Reading the interface of a nanobody against a DUF4258 protein

The starting design is a nanobody (VHH) modelled against a DUF4258 domain-containing protein from Archangium violaceum. Every structure and outcome here is computed, and none rests on a binding measurement.

Target sequence: MSPQPLSEGYSLSQHAQQRMRMRGIPLEAVCAALWYGRVVRTRDAEFYVIGHQEIRRYAHEGIDLTAYEGVHVVCTDEGHILTVYRNRDLSHLRPRRYRSHWHHRGQR

Starting nanobody: EVQLVESGGGLVQPGGSLRLSCAASGSIYDVRNQAWYRQAPGKGRELVAGIFAVDFIFYADSVKGRFTISRDNAKNTLYLQMNSLRPEDTAVYYCAFRALLRDSDELHIYWGQGTLVTVSS

Folding the sequences together gives this model.
Amino acid sequence: MSPQPLSEGYSLSQHAQQRMRMRGIPLEAVCAALWYGRVVRTRDAEFYVIGHQEIRRYAHEGIDLTAYEGVHVVCTDEGHILTVYRNRDLSHLRPRRYRSHWHHRGQR
Amino acid sequence: EVQLVESGGGLVQPGGSLRLSCAASGSIYDVRNQAWYRQAPGKGRELVAGIFAVDFIFYADSVKGRFTISRDNAKNTLYLQMNSLRPEDTAVYYCAFRALLRDSDELHIYWGQGTLVTVSS
């Protein structure tokens, strides 16, 4: 399957597009999550997530993210979008043990 | 430090064209997202077009078919070709990158200072 030209380019899989349509998630929400979402890295993926912290954070800059609460955009390590969904329960994104010790590994 | 410098704005008649450029300089390591925003007088900043993730491109409905976003990764330069311009397109246009700096694990949004586009008879 040939890659699309850059001028028409998109990396959104057919599966992710279908899930977006089934869940009523507009493309604007995907863009918002990629720009303003917190980034949570797991073993093989990066999650871009909009929660209450991001909504509050960007409201100070005049950016209203309230319509996008709970939007998740899941990307591969190479940056391709795998799937998009909404879940306002963010407990699954709580810092893991290695995440809470992260500053010991060189980030201050 | 990171600097984004926009150019190519100006005054143009309705139906005309302009090409905006945004050159990035500094210690940018990993660019994840690149976009053009605009802000008209008395309005909030709105997304016009963006290149997100590897090659996902978005256009606002108001500019589809008239504007084309593109980039030259070798030059760290983002472009916006604006055709069939309308008075409603009058705004300050800003480029923005979401990227990592070297030795950082936090993505940050960097903004240019803006370039004015005026579409008027």

Numbering runs sequentially along each chain, without an antibody scheme. The nanobody sits on a target helix, surrounding its Trp35 with Asn33 and Ala35 of CDR1, framework Tyr37, Phe52 of CDR2, and Ala96, Arg98 and Ile109 of CDR3. Its Phe56 and Phe58 cover target Leu27 and Cys31, while its Arg32 forms a salt bridge with target Glu46. All changes are in the nanobody, and each mutant is built from and compared with the reference, the best design so far.

Problem. What follows from Asn33→Gly in CDR1, Phe58→Glu in CDR2 and Asp103→Gly in CDR3?

Solution. The mutant outperforms the start in silico and becomes the reference. Gly33 gives up a hydrogen bond to the backbone of target Leu34 and only grazes Trp35. Glu58 keeps target Cys31 but leaves Leu27 and Glu28, and position 103 makes no lasting contact either way. The pose shifts, bringing binder Asp55 against target His80 and Phe56 against target Val30, so better seating may outweigh the local losses.

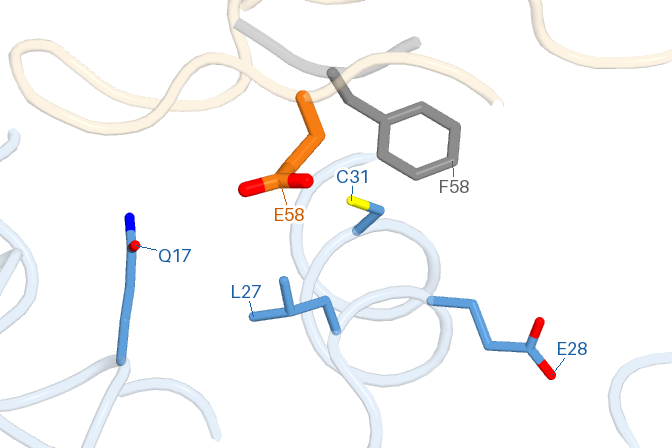
Phe58→Glu near target Leu27, Glu28 and Cys31, with the old side chain gray, the new one orange and target residues blue. The close-ups each come from a single predicted structure, whose polar contacts are dashed; the text goes by what most predictions agree on, which may be fewer bonds.

Problem. How do Ala35→Gln, Phe52→Leu and Ala96→Arg, one in each CDR, fare?

Solution. They are predicted to diminish binding. Gln35 adds a hydrogen bond to target Tyr36, Leu52 trades target Cys31 for Tyr10, and Arg96 only brushes target Trp35, where alanine packed. Binder Tyr37 also loses its hold on Trp35. Long polar side chains may crowd a site that suits alanines.

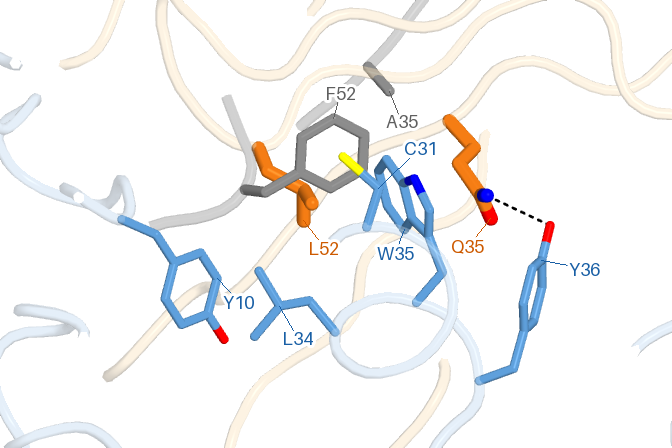
Phe52→Leu and Ala35→Gln with target Tyr10, Cys31, Leu34, Trp35 and Tyr36.

Problem. What about Asp30→Gly in CDR1 with Phe52→Tyr in CDR2?

Solution. The pair is predicted to be harmless, without a clear gain, so the reference stays. Gly30 forfeits a salt bridge to target Arg41. Tyr52 covers target Cys31, Leu34 and Trp35 just as phenylalanine does, suggesting that either ring suits this hydrophobic patch.

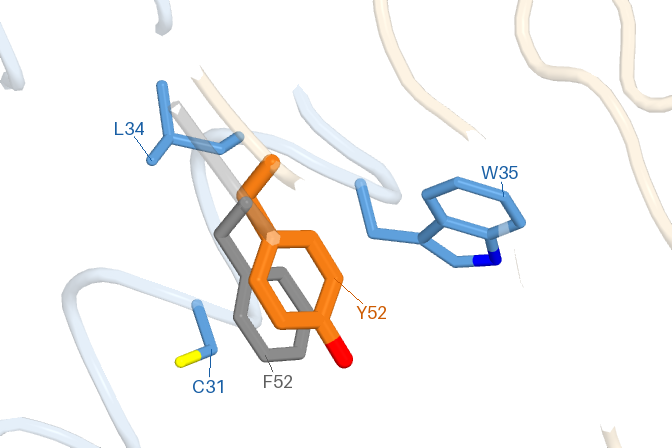
Phe52→Tyr beside target Cys31, Leu34 and Trp35.

Problem. What is the effect of Ile57→Lys and Tyr59→Glu in CDR2, plus Phe97→Tyr in CDR3?

Solution. This mutant underperforms in silico. Positions 57 and 59 have no stable target contact before or after, and either ring at 97 just skims target Trp35, so direct contacts do not explain the result. In the shifted pose, binder Ala53 leaves target Ile81 and Phe56 leaves target Val30.

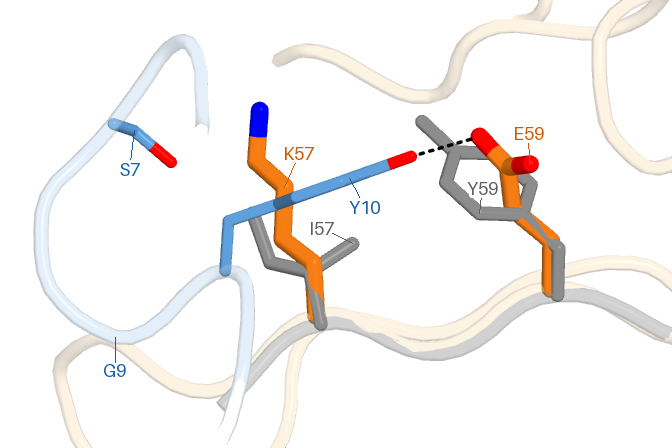
Ile57→Lys and Tyr59→Glu near target Ser7, Gly9 and Tyr10, with the old binder laid onto the new pose.

Problem. How does CDR2 respond to Phe52→Tyr, Val54→Thr and Phe56→Ile?

Solution. The combination is predicted to boost binding and becomes the reference. Tyr52 preserves the ring's contacts. Thr54 exchanges a backbone hydrogen bond with target Gly79 for one with Ser11, and packs against target Leu34, Cys75, Gly79 and Ile81. Ile56 withdraws from the target helix to lie on Leu12 and Ile81. Compact branched side chains may fit the loop more closely here, though no change is tested alone.

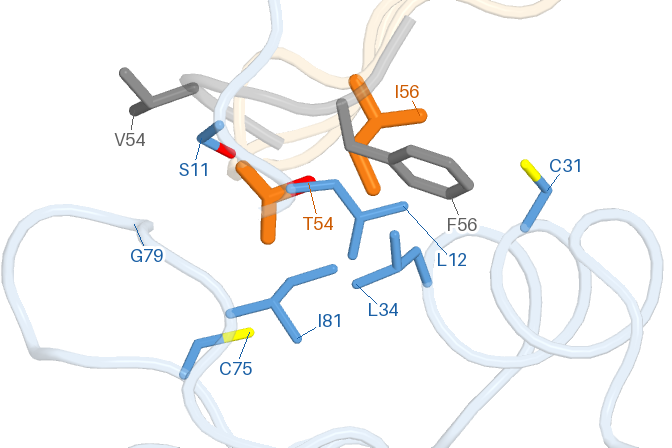
Phe56→Ile and Val54→Thr with target Ser11, Leu12, Leu34, Cys75, Gly79 and Ile81.

Problem. What happens with Arg98→Tyr and Ile109→Ser in CDR3?

Solution. They are predicted to be very harmful, and no reliable complex emerges. In the reference, Arg98 hydrogen-bonds to the backbone of target Trp35 and Gly37, while Ile109 lies against target Trp35, Tyr36 and Tyr58. Tyrosine probably cannot reproduce arginine's spread of hydrogen-bond donors, and serine offers little surface to those rings.

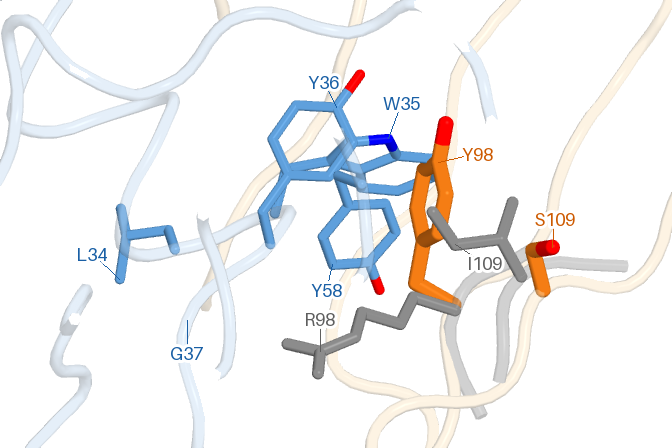
Arg98→Tyr and Ile109→Ser laid onto the earlier pose, near target Trp35, Tyr36, Gly37 and Tyr58.

Problem. Where do Asp30→Arg, Ala53→Phe and Leu107→Pro, one per CDR, lead?

Solution. Binding is predicted to weaken. Arg30 replaces an unengaged aspartate but only grazes target Glu46 and Asp77. Phe53 packs against target Cys75 and Gly79, where alanine had little contact, and Pro107 retains target Val39. Binder Thr54 slips off target Leu34, but the contacts offer no clear cause.

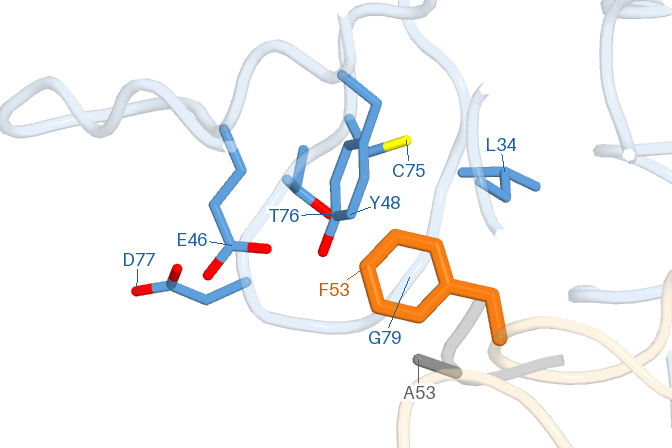
Ala53→Phe among target Leu34, Tyr48, Cys75 and Gly79.

Problem. What comes of Asp30→Ser in CDR1, Ile57→Ser in CDR2 and Ile109→Arg in CDR3?

Solution. The mutant underperforms badly in silico. Positions 30 and 57 have little or no contact in either form. Arg109 hydrogen-bonds to target Tyr58 and the Trp35 backbone, but stops packing against Tyr36 and Tyr58 and brings its charge near target Arg57. Repulsion and lost hydrophobic cover plausibly outweigh the new bonds. Binder Thr54 also leaves target Leu34 and Gly79.

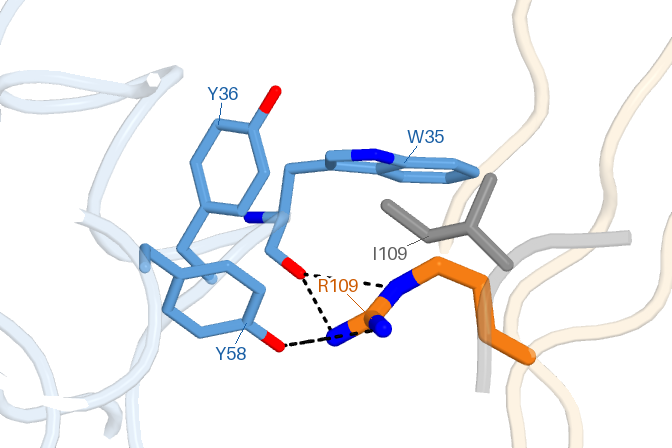
Ile109→Arg beside target Trp35, Tyr36 and Tyr58.

Problem. How do Asp30→Arg and Ala53→Phe behave as a pair?

Solution. Together they are predicted to be harmful. Arg30 gains a hydrogen bond to the backbone of target Asp77, and Phe53 nestles among target Leu34, Tyr48, Cys75, Gly79 and Ile81. Elsewhere, binder Ile109 loses target Tyr36. Richer local contacts need not improve the whole interface, and neither change can be singled out.

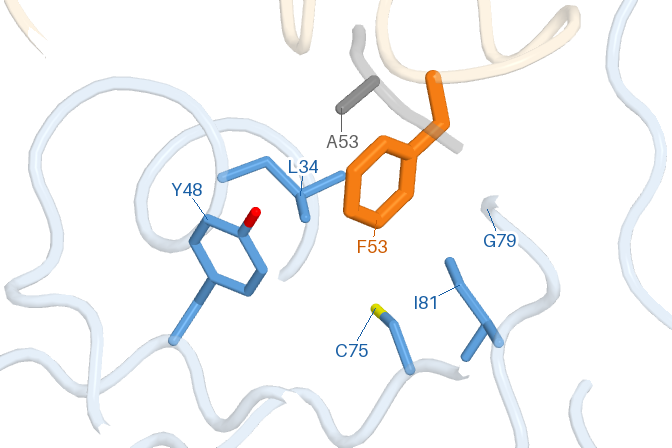
Ala53→Phe with target Leu34, Tyr48, Cys75, Gly79 and Ile81.

Problem. What results from Tyr52→Ile in CDR2 and Arg98→Ile in CDR3?

Solution. Predicted binding falls sharply, with no dependable pose. The changes remove the ring covering target Cys31, Leu34 and Trp35, along with the arginine that bonds to the target backbone. Isoleucine is neither flat nor able to donate side-chain hydrogen bonds, so it probably fills neither role.

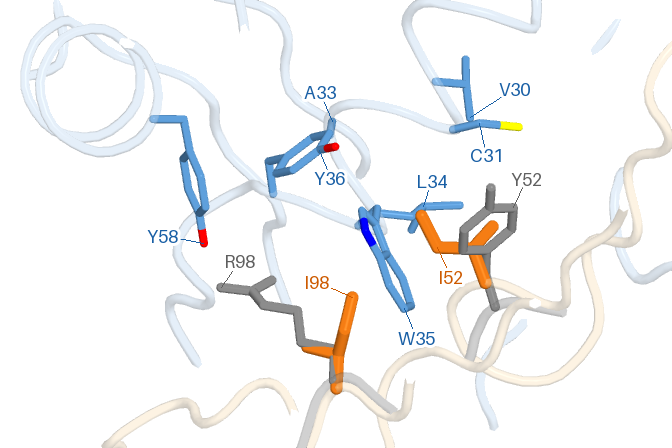
Tyr52→Ile and Arg98→Ile laid onto the earlier pose, near target Cys31, Leu34, Trp35 and Tyr36.

Problem. What do Ala53→Phe and Asp55→Gly in CDR2 do?

Solution. They are predicted to be helpful, and this mutant becomes the reference. Phe53 spreads over target Tyr48, Cys75 and Asp77 through Gly79. Gly55, like the aspartate, only skims target Tyr10. Binder Tyr37 gains a hydrogen bond to target Tyr36, Arg98 one to the target Leu34 backbone, and Leu107 reaches target Tyr48. Since Phe53 also occurs in two weaker mutants, its value seems to depend on context: glycine may let the loop accommodate it, or keeping Asp30 may matter.

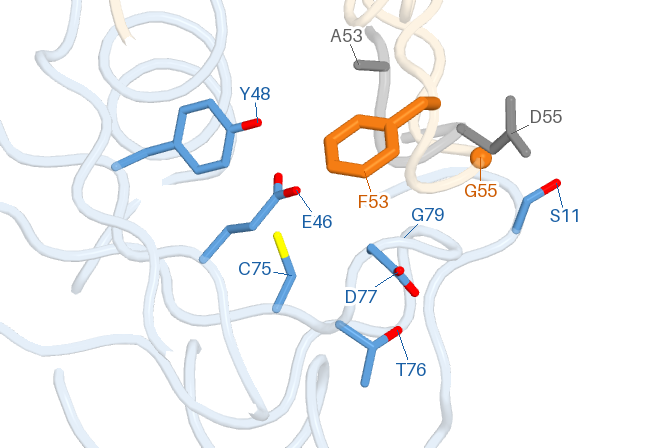
Ala53→Phe and Asp55→Gly with target Ser11, Tyr48, Cys75, Asp77 and Gly79.

Problem. How does Asp30→Arg in CDR1 fare with Leu107→Pro and His108→Asp in CDR3?

Solution. The mutant performs about level in silico, leaving the reference in place. Asp30 pairs with target Arg41 in this reference, and Arg30 pairs with target Asp77 instead. Pro107 keeps target Val39 but loses Tyr48, and position 108 stays unengaged. Binder Arg32 also gains a salt bridge to target Asp77, so gains and losses may cancel.

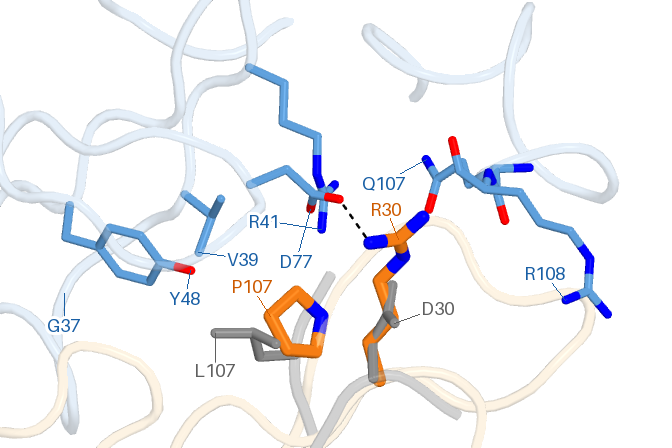
Leu107→Pro and Asp30→Arg with target Val39, Arg41, Tyr48 and Asp77.

Problem. What follows from Asp30→Arg, Val31→Ile and Arg32→Phe in CDR1?

Solution. These changes are predicted to diminish binding. Phe32 packs against target Tyr48 and Trp102, but sacrifices arginine's salt bridge to Glu46 and hydrogen bond to Tyr48. Arg30 takes over target Glu46 while facing the like charge of Arg41, its position's former partner. Position 31 makes no lasting contact. The original charge arrangement appears to suit this surface better.

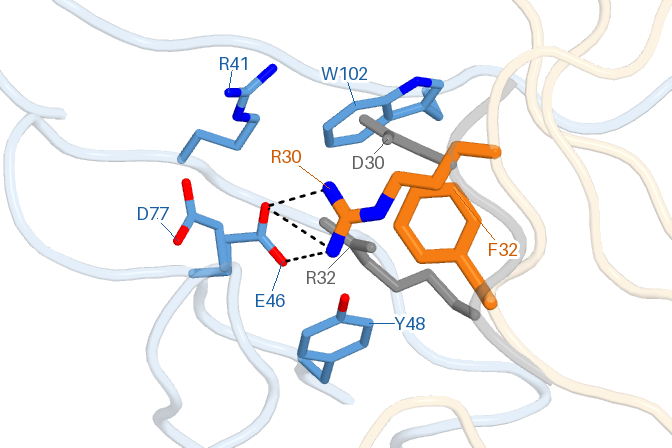
Arg32→Phe and Asp30→Arg with target Arg41, Glu46, Tyr48 and Trp102.

Problem. What about Arg32→Phe in CDR1 with His108→Asp in CDR3?

Solution. A large loss of binding is predicted. Phe32 again trades polar bonds for packing, here against target Tyr48, Trp102 and Arg105. Binder Asp30 switches from target Arg41 to Arg105, and the previously unengaged position 108 gains a salt bridge to target Arg57. Because Asp108 also appears in a neutral mutant, losing Arg32 is the likelier cause.

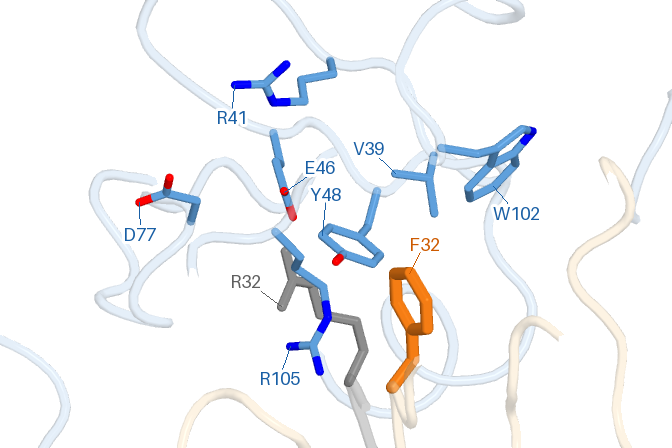
Arg32→Phe near target Glu46, Tyr48, Trp102 and Arg105.

Problem. How does CDR3 respond to Leu101→Phe, Asp105→Leu and Leu107→Lys?

Solution. The mutant underperforms the reference in silico. Position 101 stays out of steady contact, and Leu105 packs against target Val39 and Val40, improving on aspartate's faint touch. Lys107 abandons target Val39 and Tyr48 for hydrogen bonds to Tyr58 and the Tyr36 backbone, close to positively charged Arg57. That exchange of packing for repulsion may be the cost.

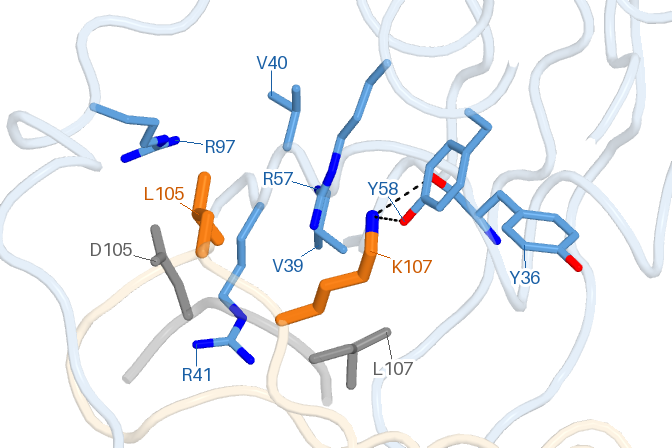
Leu107→Lys and Asp105→Leu with target Tyr36, Val39, Val40, Arg57 and Tyr58.

Problem. What is the effect of Arg32→Gly, Gly55→Val and Leu101→Phe, one in each CDR?

Solution. They are predicted to be severely harmful, leaving no trustworthy pose. Gly32 has no side chain to reach target Glu46 or Tyr48, and valine may stiffen the loop where Gly55 skims target Tyr10. Leu101 has no steady contact to lose.

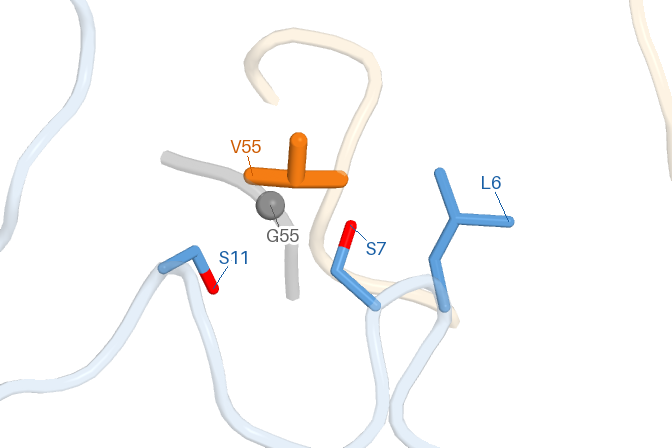
Gly55→Val near target Leu6, Ser7 and Ser11.

Problem. What comes of Gly33→Arg in CDR1, Ile57→Phe in CDR2 and Leu101→Ile in CDR3?

Solution. This mutant underperforms drastically in silico and finds no convincing placement. In the reference, Gly33 lies at the edge of target Trp35, Ile57 rests on target Tyr10, and Leu101 is unengaged. Extra bulk at 33 or 57 may obstruct the fit, though without a pose this is conjecture.

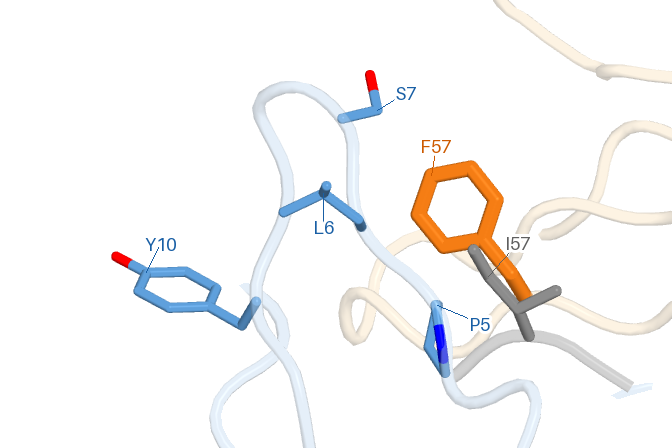
Ile57→Phe near target Pro5, Leu6, Ser7 and Tyr10.

Problem. How do Arg32→Tyr in CDR1, Ile57→Tyr in CDR2 and Arg98→Gln in CDR3 fare?

Solution. They are predicted to diminish binding greatly, and the complex cannot be placed with confidence. Tyr32 lacks the charge to pair with target Glu46, and the shorter Gln98 probably cannot span the backbone of target Leu34, Trp35 and Gly37. Tyr57 also enlarges the side chain that rests on target Tyr10.

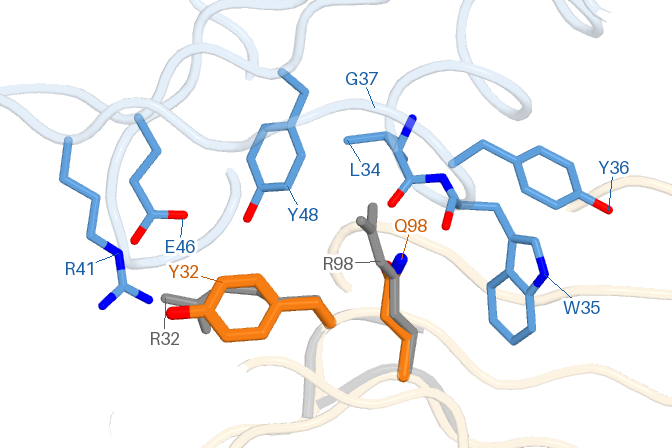
Arg98→Gln and Arg32→Tyr laid onto the earlier pose, near target Leu34, Trp35, Gly37, Glu46 and Tyr48.

The best design overall carries Asn33→Gly, Phe52→Tyr, Ala53→Phe, Val54→Thr, Asp55→Gly, Phe56→Ile, Phe58→Glu and Asp103→Gly. It far outperforms the start in silico, and its interface is predicted with confidence.

Final nanobody: EVQLVESGGGLVQPGGSLRLSCAASGSIYDVRGQAWYRQAPGKGRELVAGIYFTGIIEYADSVKGRFTISRDNAKNTLYLQMNSLRPEDTAVYYCAFRALLRGSDELHIYWGQGTLVTVSS

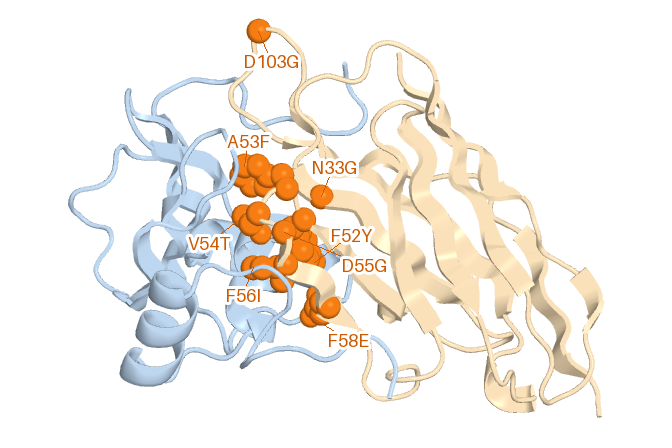
The whole final complex, with the target pale blue, the binder pale orange and side chains that differ from the start as orange spheres.

The predictions favor a binder that encloses target Trp35, using small Ala35 and Ala96, hydrogen-bonding Tyr37, an aromatic ring at 52 and hydrophobic Ile109. They favor Arg98 for the neighboring target backbone and Arg32 for target Glu46 and Tyr48. Every mutant replacing either arginine fares worse, although always alongside other changes.

Around this core, the predictions favor Phe53 against target Tyr48 and the Cys75 to Gly79 stretch when accompanied by Gly55, with compact Thr54 and Ile56 nearby. Nonpolar side chains at 57 and 107 cover target Tyr10 and Val39, while Asp30 and Glu106 complement target Arg41 and Arg57. They disfavor long side chains crowding target Trp35, positive charges at 107 or 109 near target Arg57, and new contacts gained at the expense of the two arginines.